# Fitting a minibinder to phosphopantetheine-protein transferase

A lone tyrosine sits among the strands and loops of this site on phosphopantetheine-protein transferase from Eubacteriales. Facing it is a 64-residue minibinder.

Target: MIKIYVEEFDLAEGENKHEREHQEGELLLRKGLKEDYGIEYGDGIPVPVLKGRHGKPQLKDYPHIYHNISHTEGLAACALGDVPVGIDVELIRPFSEKIIRKVMSDQEKEQYGKLKGEERTAFFFKIWTLKESYVKAAGWGITIPLTDFSFHLEPVGVTCSVPGVQVVQYCVKKRYILSICSFEQTEITISV

Starting binder: MADFKKVSDNDSVLVYNKSEGSSIPYKIVVEKTEDGKEIKLKPIPLNDEEFEKYKAELLEALKQ

In silico complex, binder last:
């Protein structure tokens, strides 16, 4: 079972963007640990984590509780589960097309090339967040290049060239793409 | 809070991972709790015939 917590936030005048995004992610992690597992940490005490290979944090005190945090401008998300999980959220915004050669497979580039305007921009972030969620879910053991596997986007679903993948994707307020990846077909609950 | 609703309460967000001969396709059944505070996404495995039928039904529903 996987639980997802999402929080939209506004940056106050003078706030450090990076620090605020980190704080929001930490708050969601604390909320999920309390609500789903009955685990509480004291106020102002960071949740103890260990850094794994590639910098992915793991809970120091609860190695069988998997978590993943993602944040972007104005939105934070946290996934918690009894299985490995990856989550990625991005604000839909202009991007440099130079990144496409590092991210998209040939199949994905073909889909991308058929699109124009805002659809092209949205397609990029849909692919990007799916791939980032996959990499984060895979964690330590997967090092395949992003261009060596594909997501095929359809109006009602997604296929993946790698077997055993469960993905979910949402567009939040027409501004954000949120993608969730796991390697077990399990129930996902999004807390709103 | 964020607007997560792209489909109706009983529509599936189709999340399927059909790769060359090694994956079981599935649908995602979307349910909201009565208090509206949670969205549950329940995977249901499908065989290939069920999957193609379900995919066709969702595509037709999107046209309406």
């Amino acid at each position: 079972m996987i639980k997802i917590y999402v929080e939209e936030f506004d940056l106050a005048e003078g706030e450090n963007k990076h620090e605020r995004e980190h704080q929001e992610g930490e708050l969601l992690l604390r909320k999920g640990l309390k609500e789903d597992y009955g685990i509480e940490y004291g106020d102002g005490i960071p949740v103890p984590v260990l850094k794994g290979r590639h910098g992915k944090p793991q809970l120091k005190d609860y190695p069988h509780i998997y978590h993943n945090i993602s944040h972007t401008e104005g939105l934070a998300a946290c996934a918690l589960g009894d299985v490995p999980v990856g989550i990625d959220v991005e604000l839909i915004r202009p991007f440099s097309e130079k990144i496409i050669r590092k991210v998209m497979s040939d199949q994905e580039k073909e889909q991308y090339g058929k699109l124009k305007g805002e659809e092209r921009t949205a397609f990029f972030f849909k692919i990007w967040t799916l791939k980032e969620s996959y990499v984060k879910a895979a964690g330590w053991g997967i090092t395949i290049p992003l261009t060596d596997f594909s997501f095929h986007l359809e109006p009602v679903g997604v296929t993946c060239s790698v077997p055993g993948v469960q993905v979910v994707q949402y567009c939040v307020k027409k501004r954000y793409i949120l993608s969730i990846c796991s390697f077990e077909q399990t129930e996902i609950t999004i807390s709103v | 809070m964020a607007d997560f609703k792209k489909v109706s309460d009983n529509d599936s967000v189709l999340v399927y991972n059909k790769s060359e001969g090694s994956s079981i396709p599935y649908k995602i059944v979307v349910e909201k709790t009565e208090d509206g505070k949670e969205i549950k996404l329940k995977p249901i495995p499908l065989n290939d015939e069920e999957f193609e039928k379900y995919k066709a039904e969702l595509l037709e529903a999107l046209k309406q």

All structures and binding effects here are computed, and none has been tested experimentally.

The binder's strands pair with the target's backbone, its V13 rests on that tyrosine, Y170, and its helix covers the target's P155 and V156. Each design is compared with the baseline, the best design so far. Replacements are always in the binder, and residues numbered above 64 are the target's.

## P to A at position 25

What happens to binding when the binder carries this replacement?

Prediction: Binding probably improves. Neither residue keeps steady contact with the target, and binder S23 loses its hydrogen bond to the G164 backbone, so contacts do not explain the gain. Position 25 lies in a strand, which alanine may suit better because it restores the backbone NH that proline lacks. This becomes the baseline.

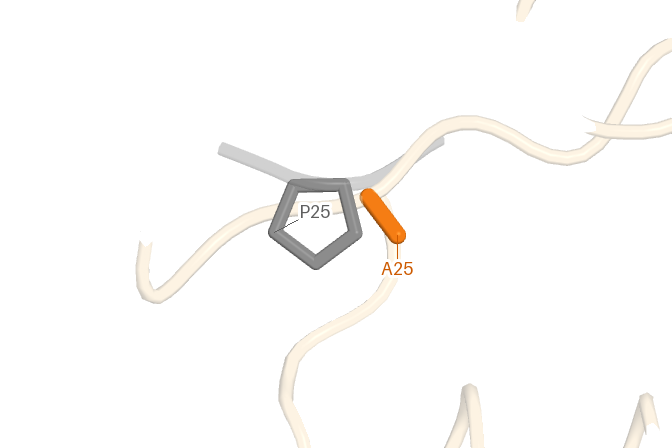
P to A at position 25, with no target residue close enough to draw; close-ups show old side chains gray, new ones orange and target residues blue. Only one of the repeated predictions is pictured each time, with dashes for its possible hydrogen bonds; a bond that most other predictions lack is treated as absent in the text.

## N to Q at position 17

Where does this design belong: stronger binder, weaker binder, or no change?

Prediction: A much weaker binder. In its strand, N17 only brushes the target around V158 and V165 to V167. With glutamine, the complex cannot be modeled reliably. The longer side chain may not fit, though such light contacts leave the cause unclear.

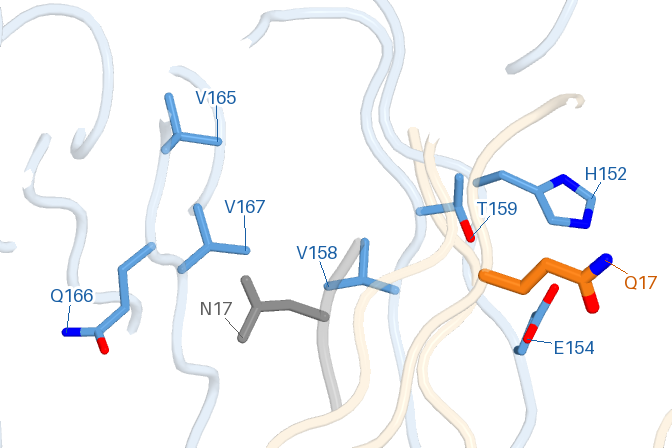
N to Q at position 17, with target V158, V165, Q166 and V167.

## V to P at position 15

Does binding survive this replacement intact?

Prediction: No, it weakens sharply. Loop residue V15 lies against V156 and shares a backbone hydrogen bond with it. Proline touches V156 and G157 but loses that bond, plausibly for want of an NH. Binder Y16 also loses its hold on E154 and G157, and new contacts from the binder's helix do not compensate.

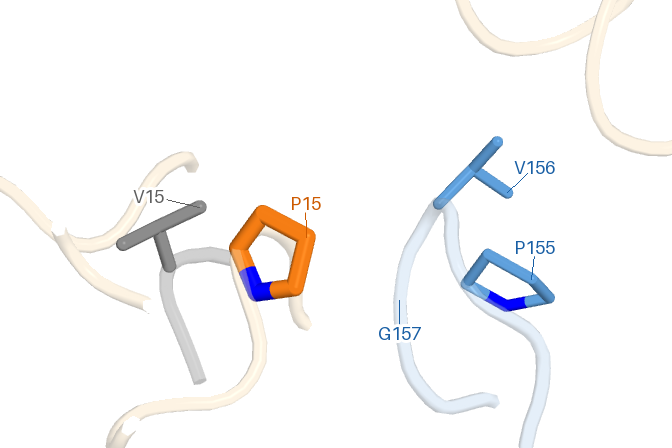
V to P at position 15, with target P155, V156 and G157.

## L to E at position 62

Does this replacement make a better binder?

Prediction: No, a far worse one. L62 reaches from the helix onto P155 and V156, and glutamate leaves no dependable binding arrangement. A charged group probably suits this nonpolar patch poorly.

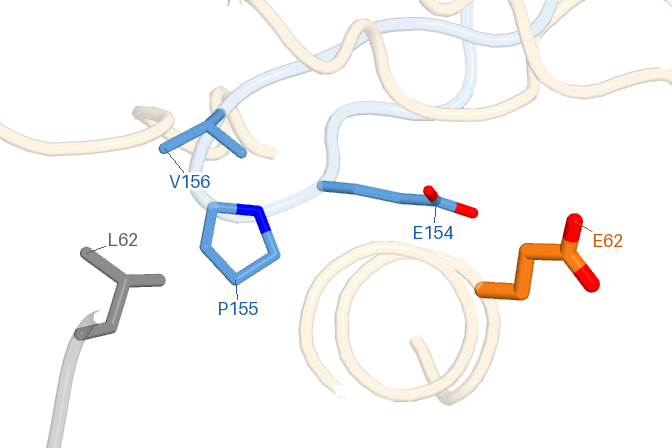
L to E at position 62, with target E154, P155 and V156.

## D to N at position 11

Would you rate this version above the baseline?

Prediction: No, it is a much poorer binder. Strand residue D11 lies against Y170 and hydrogen-bonds to it and to the K173 backbone. With asparagine, the binder's placement becomes uncertain. The shapes are similar, suggesting that aspartate's charge or its acceptor oxygens matter.

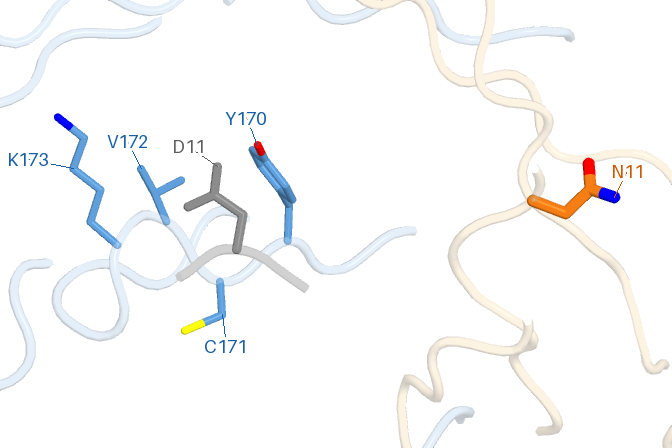
D to N at position 11, with target Y170 to K173.

## V to L at position 13

How does binding respond to this replacement?

Prediction: It probably deteriorates badly. In the baseline, V13 grazes V168, Q169 and Y170, whereas the leucine version finds no convincing fit. Valine's compact, beta-branched shape may support the strand better.

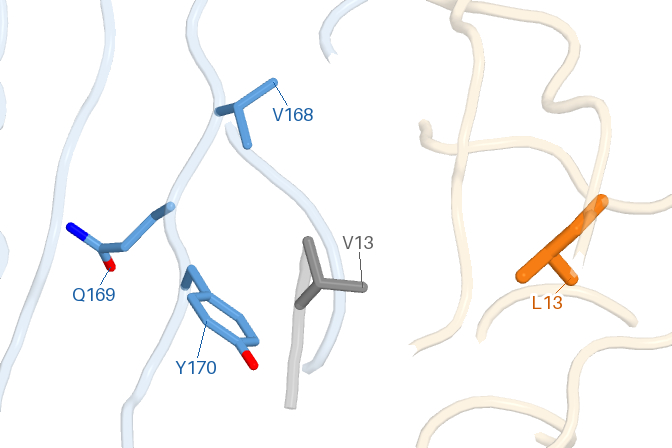
V to L at position 13, with target V168, Q169 and Y170.

## E to K at position 38 and L to M at position 62

Is this pair stronger, weaker, or no change?

Prediction: Much weaker. Strand residue E38 forms a salt bridge with the target's K3 and touches T189, while L62 covers P155 and V156. Together the replacements leave no reliable complex. Lysine could repel the target's K3, and flexible methionine could fit less snugly, but neither can be blamed alone.

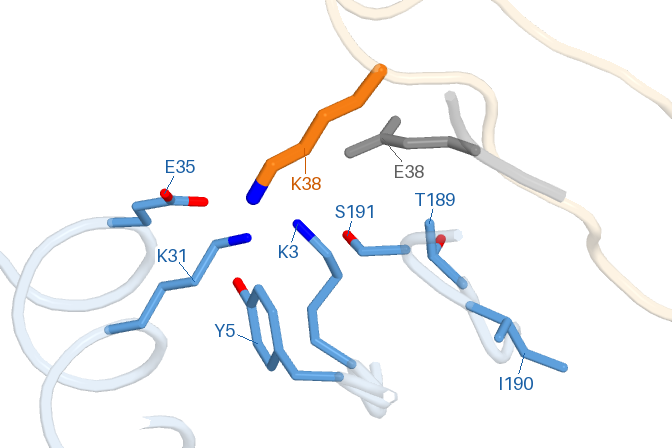
E to K at position 38, with target residues including K3 and T189.

## L to D at position 41

Does binding come through this replacement intact?

Prediction: No, it weakens greatly. L41 nestles against V168, I188 and I190 while its backbone pairs with I188. The aspartate version has no well-defined placement, probably because burying a charge among these hydrophobic side chains is costly.

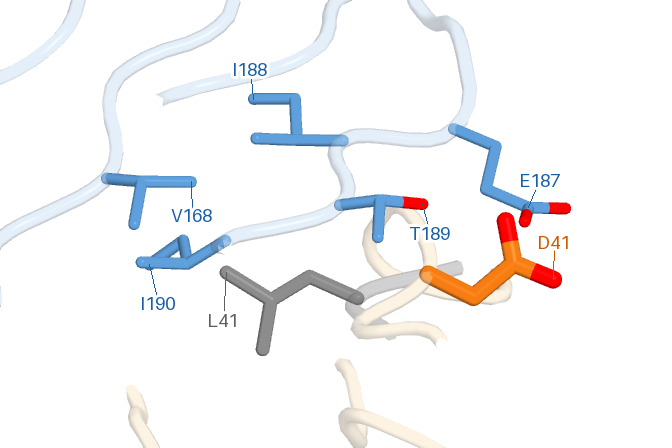
L to D at position 41, with target V168, I188 and I190.

## E to K at position 31

Is the binder better for this replacement?

Prediction: Yes, it is. Neither residue at this strand position steadily touches the target, but the interface shifts. Binder A2 meets P155 and binder F4 meets K126 and Q169, while binder S19 and E20 lose contacts along C160 to V162. The benefit appears indirect, and its cause is unclear. This is the new baseline.

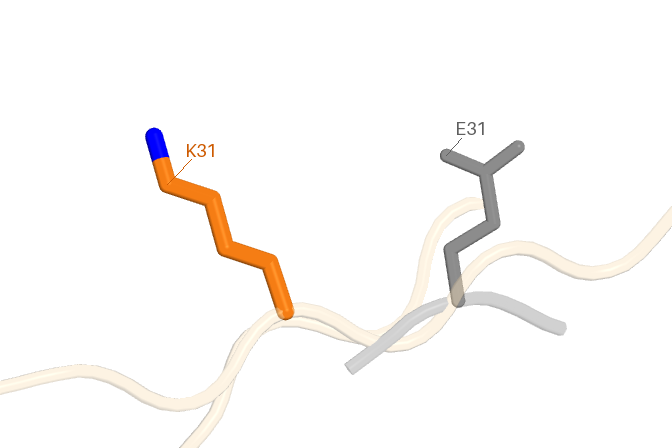
E to K at position 31, with no target residue close enough to draw.

## V to P at position 15, with K31 present

Does this version bind better than the baseline?

Prediction: No, far more poorly. V15 still contacts V156 through side chain and backbone, and this time proline yields no trustworthy complex. Both results suggest that the position needs an ordinary backbone able to pair with the target.

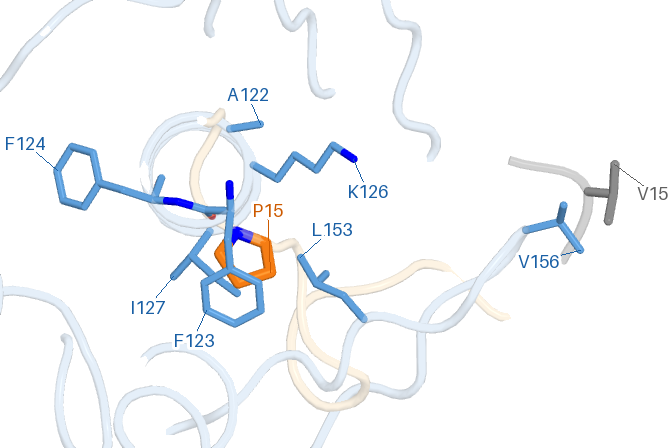
V to P at position 15, with target residues including K126, L153 and V156.

## D to L at position 3 and N to Y at position 10

What happens to binding with both loop replacements?

Prediction: It probably deteriorates severely. Binder D3 only skims P155 and V156, whereas N10 touches K173 and pairs with the backbone of K173 and K174. The new design has no settled position on the target. Bulky tyrosine may disturb that pairing, but the leucine could also be responsible.

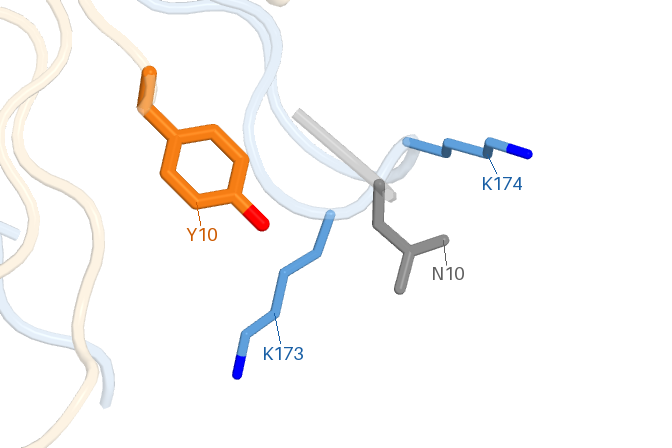
N to Y at position 10, with target K173 and K174.

## N to Q at position 17, with K31 present

Would you file this under stronger, weaker, or no change?

Prediction: Much weaker. N17 now touches V167 and hydrogen-bonds to the backbone of V165 and V167. Glutamine again gives no reliable fit. It offers the same amide on a longer arm, which points to size as the problem.

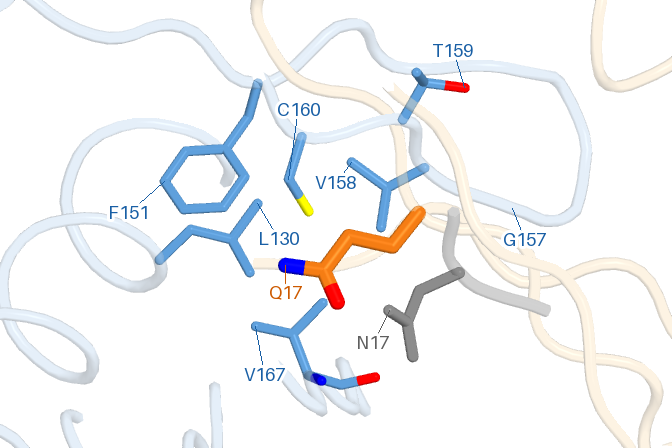
N to Q at position 17, with target residues including V158 and V167.

## D to S at position 3 and L to S at position 14

Does binding survive these replacements intact?

Prediction: Yes, and it improves. Binder S3 skims P155 and V156 just as aspartate does. At position 14, leucine's contacts with G157, V158, V168 and Q169 disappear, but serine keeps the backbone pairing with Q169 and adds a side-chain hydrogen bond to that backbone. Elsewhere, binder N17 gains Q166 and K42 gains E187, while P43 leaves Q185. The new bond may help, though neither replacement is isolated. Both enter the baseline.

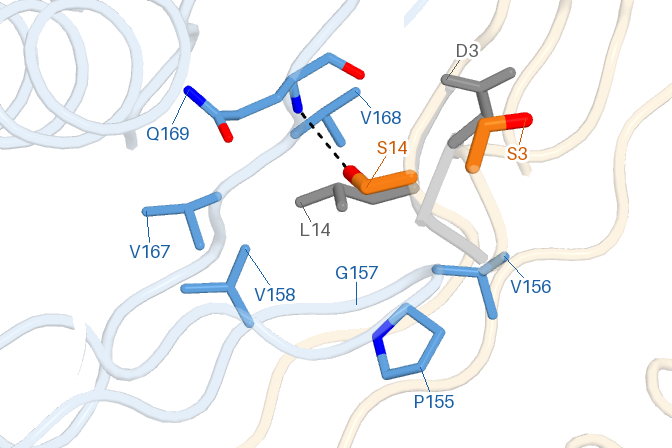
D to S at position 3 and L to S at position 14, with target P155 to V158 and V167 to Q169.

## N to D at position 17

Does this replacement improve the binder?

Prediction: No, it is about the same. Aspartate still rests against Q166 and V167 but loses asparagine's hydrogen bonds to the V165 and V167 backbone. The binder's N-terminus gains contacts with K126 and P155, while its Y26 leaves Q166. Set beside glutamine, this suggests that length matters more than the amide. The baseline keeps N17.

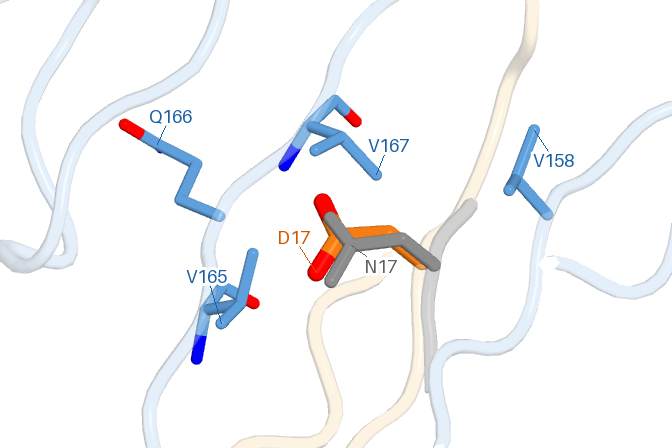
N to D at position 17, with target V158, V165, Q166 and V167.

## G to P at position 36

Is this version a better binder than the baseline?

Prediction: No, it is a poorer binder. G36 just grazes V192, and proline makes no steady target contact. Its rigid ring may distort the loop leading into binder K37, which pairs with V192.

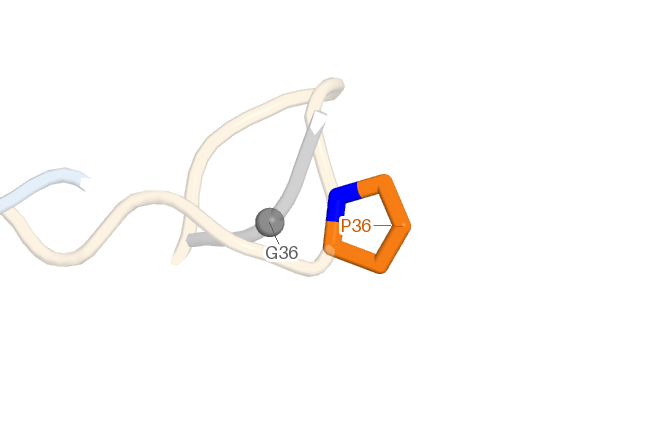
G to P at position 36, with no target residue close enough to draw.

## P to N at position 45

What becomes of binding with this replacement?

Prediction: It probably deteriorates greatly. Strand residue P45 only brushes Q185, yet asparagine leaves no dependable complex. So light a contact does not explain the loss; proline may instead hold the binder in shape.

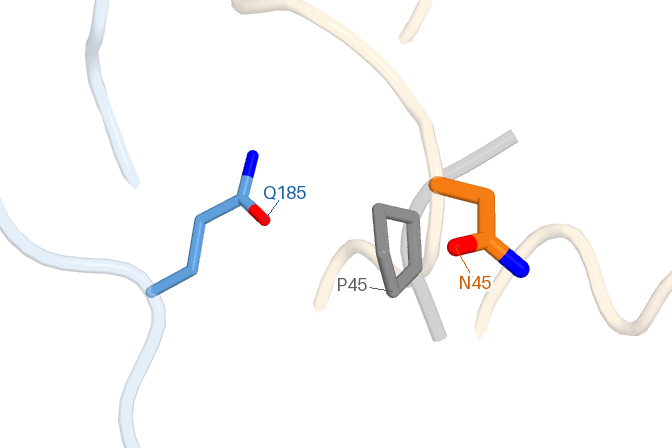
P to N at position 45, with target Q185.

## What this target wants

The best design carries A25, K31, S3 and S14, and is predicted to bind far better than the starting one.

Final binder: MASFKKVSDNDSVSVYNKSEGSSIAYKIVVKKTEDGKEIKLKPIPLNDEEFEKYKAELLEALKQ

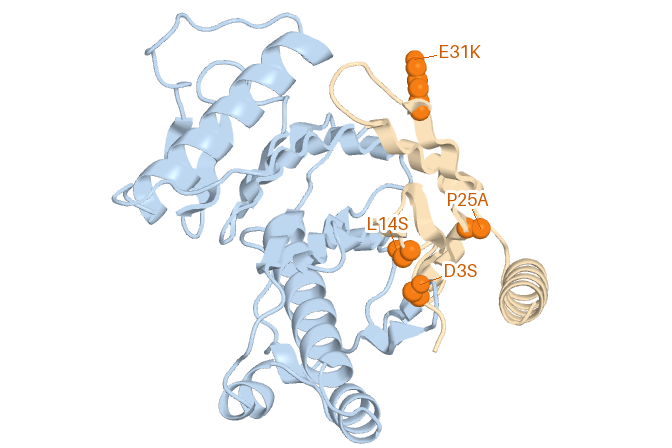
The final complex, with the target pale blue, the binder pale orange and the changed side chains as orange spheres.

The predictions favor extensive backbone pairing. Binder positions 10, 12 and 14 follow the target from K174 back to Q169, positions 15, 16 and 18 follow V156 to C160, and positions 37, 39 and 41 follow V192 back to I188.

Among side chains, they favor leucine at 41 against V168, I188 and I190, leucine at 62 against V156, and compact valines at 13 and 15. The preferred polar residues are short: aspartate at 11 beside Y170, asparagine or aspartate at 17, and possibly serine at 14. Binder Y16 and K55 engage E154 in the final model, though neither is varied here.

The predictions argue against negative charge at 41 or 62, longer side chains at 13 or 17, asparagine at 11 or 45, and proline at 15 or 36. They also reward attention away from the interface, where alanine at 25 and lysine at 31 are favored without steadily touching the target.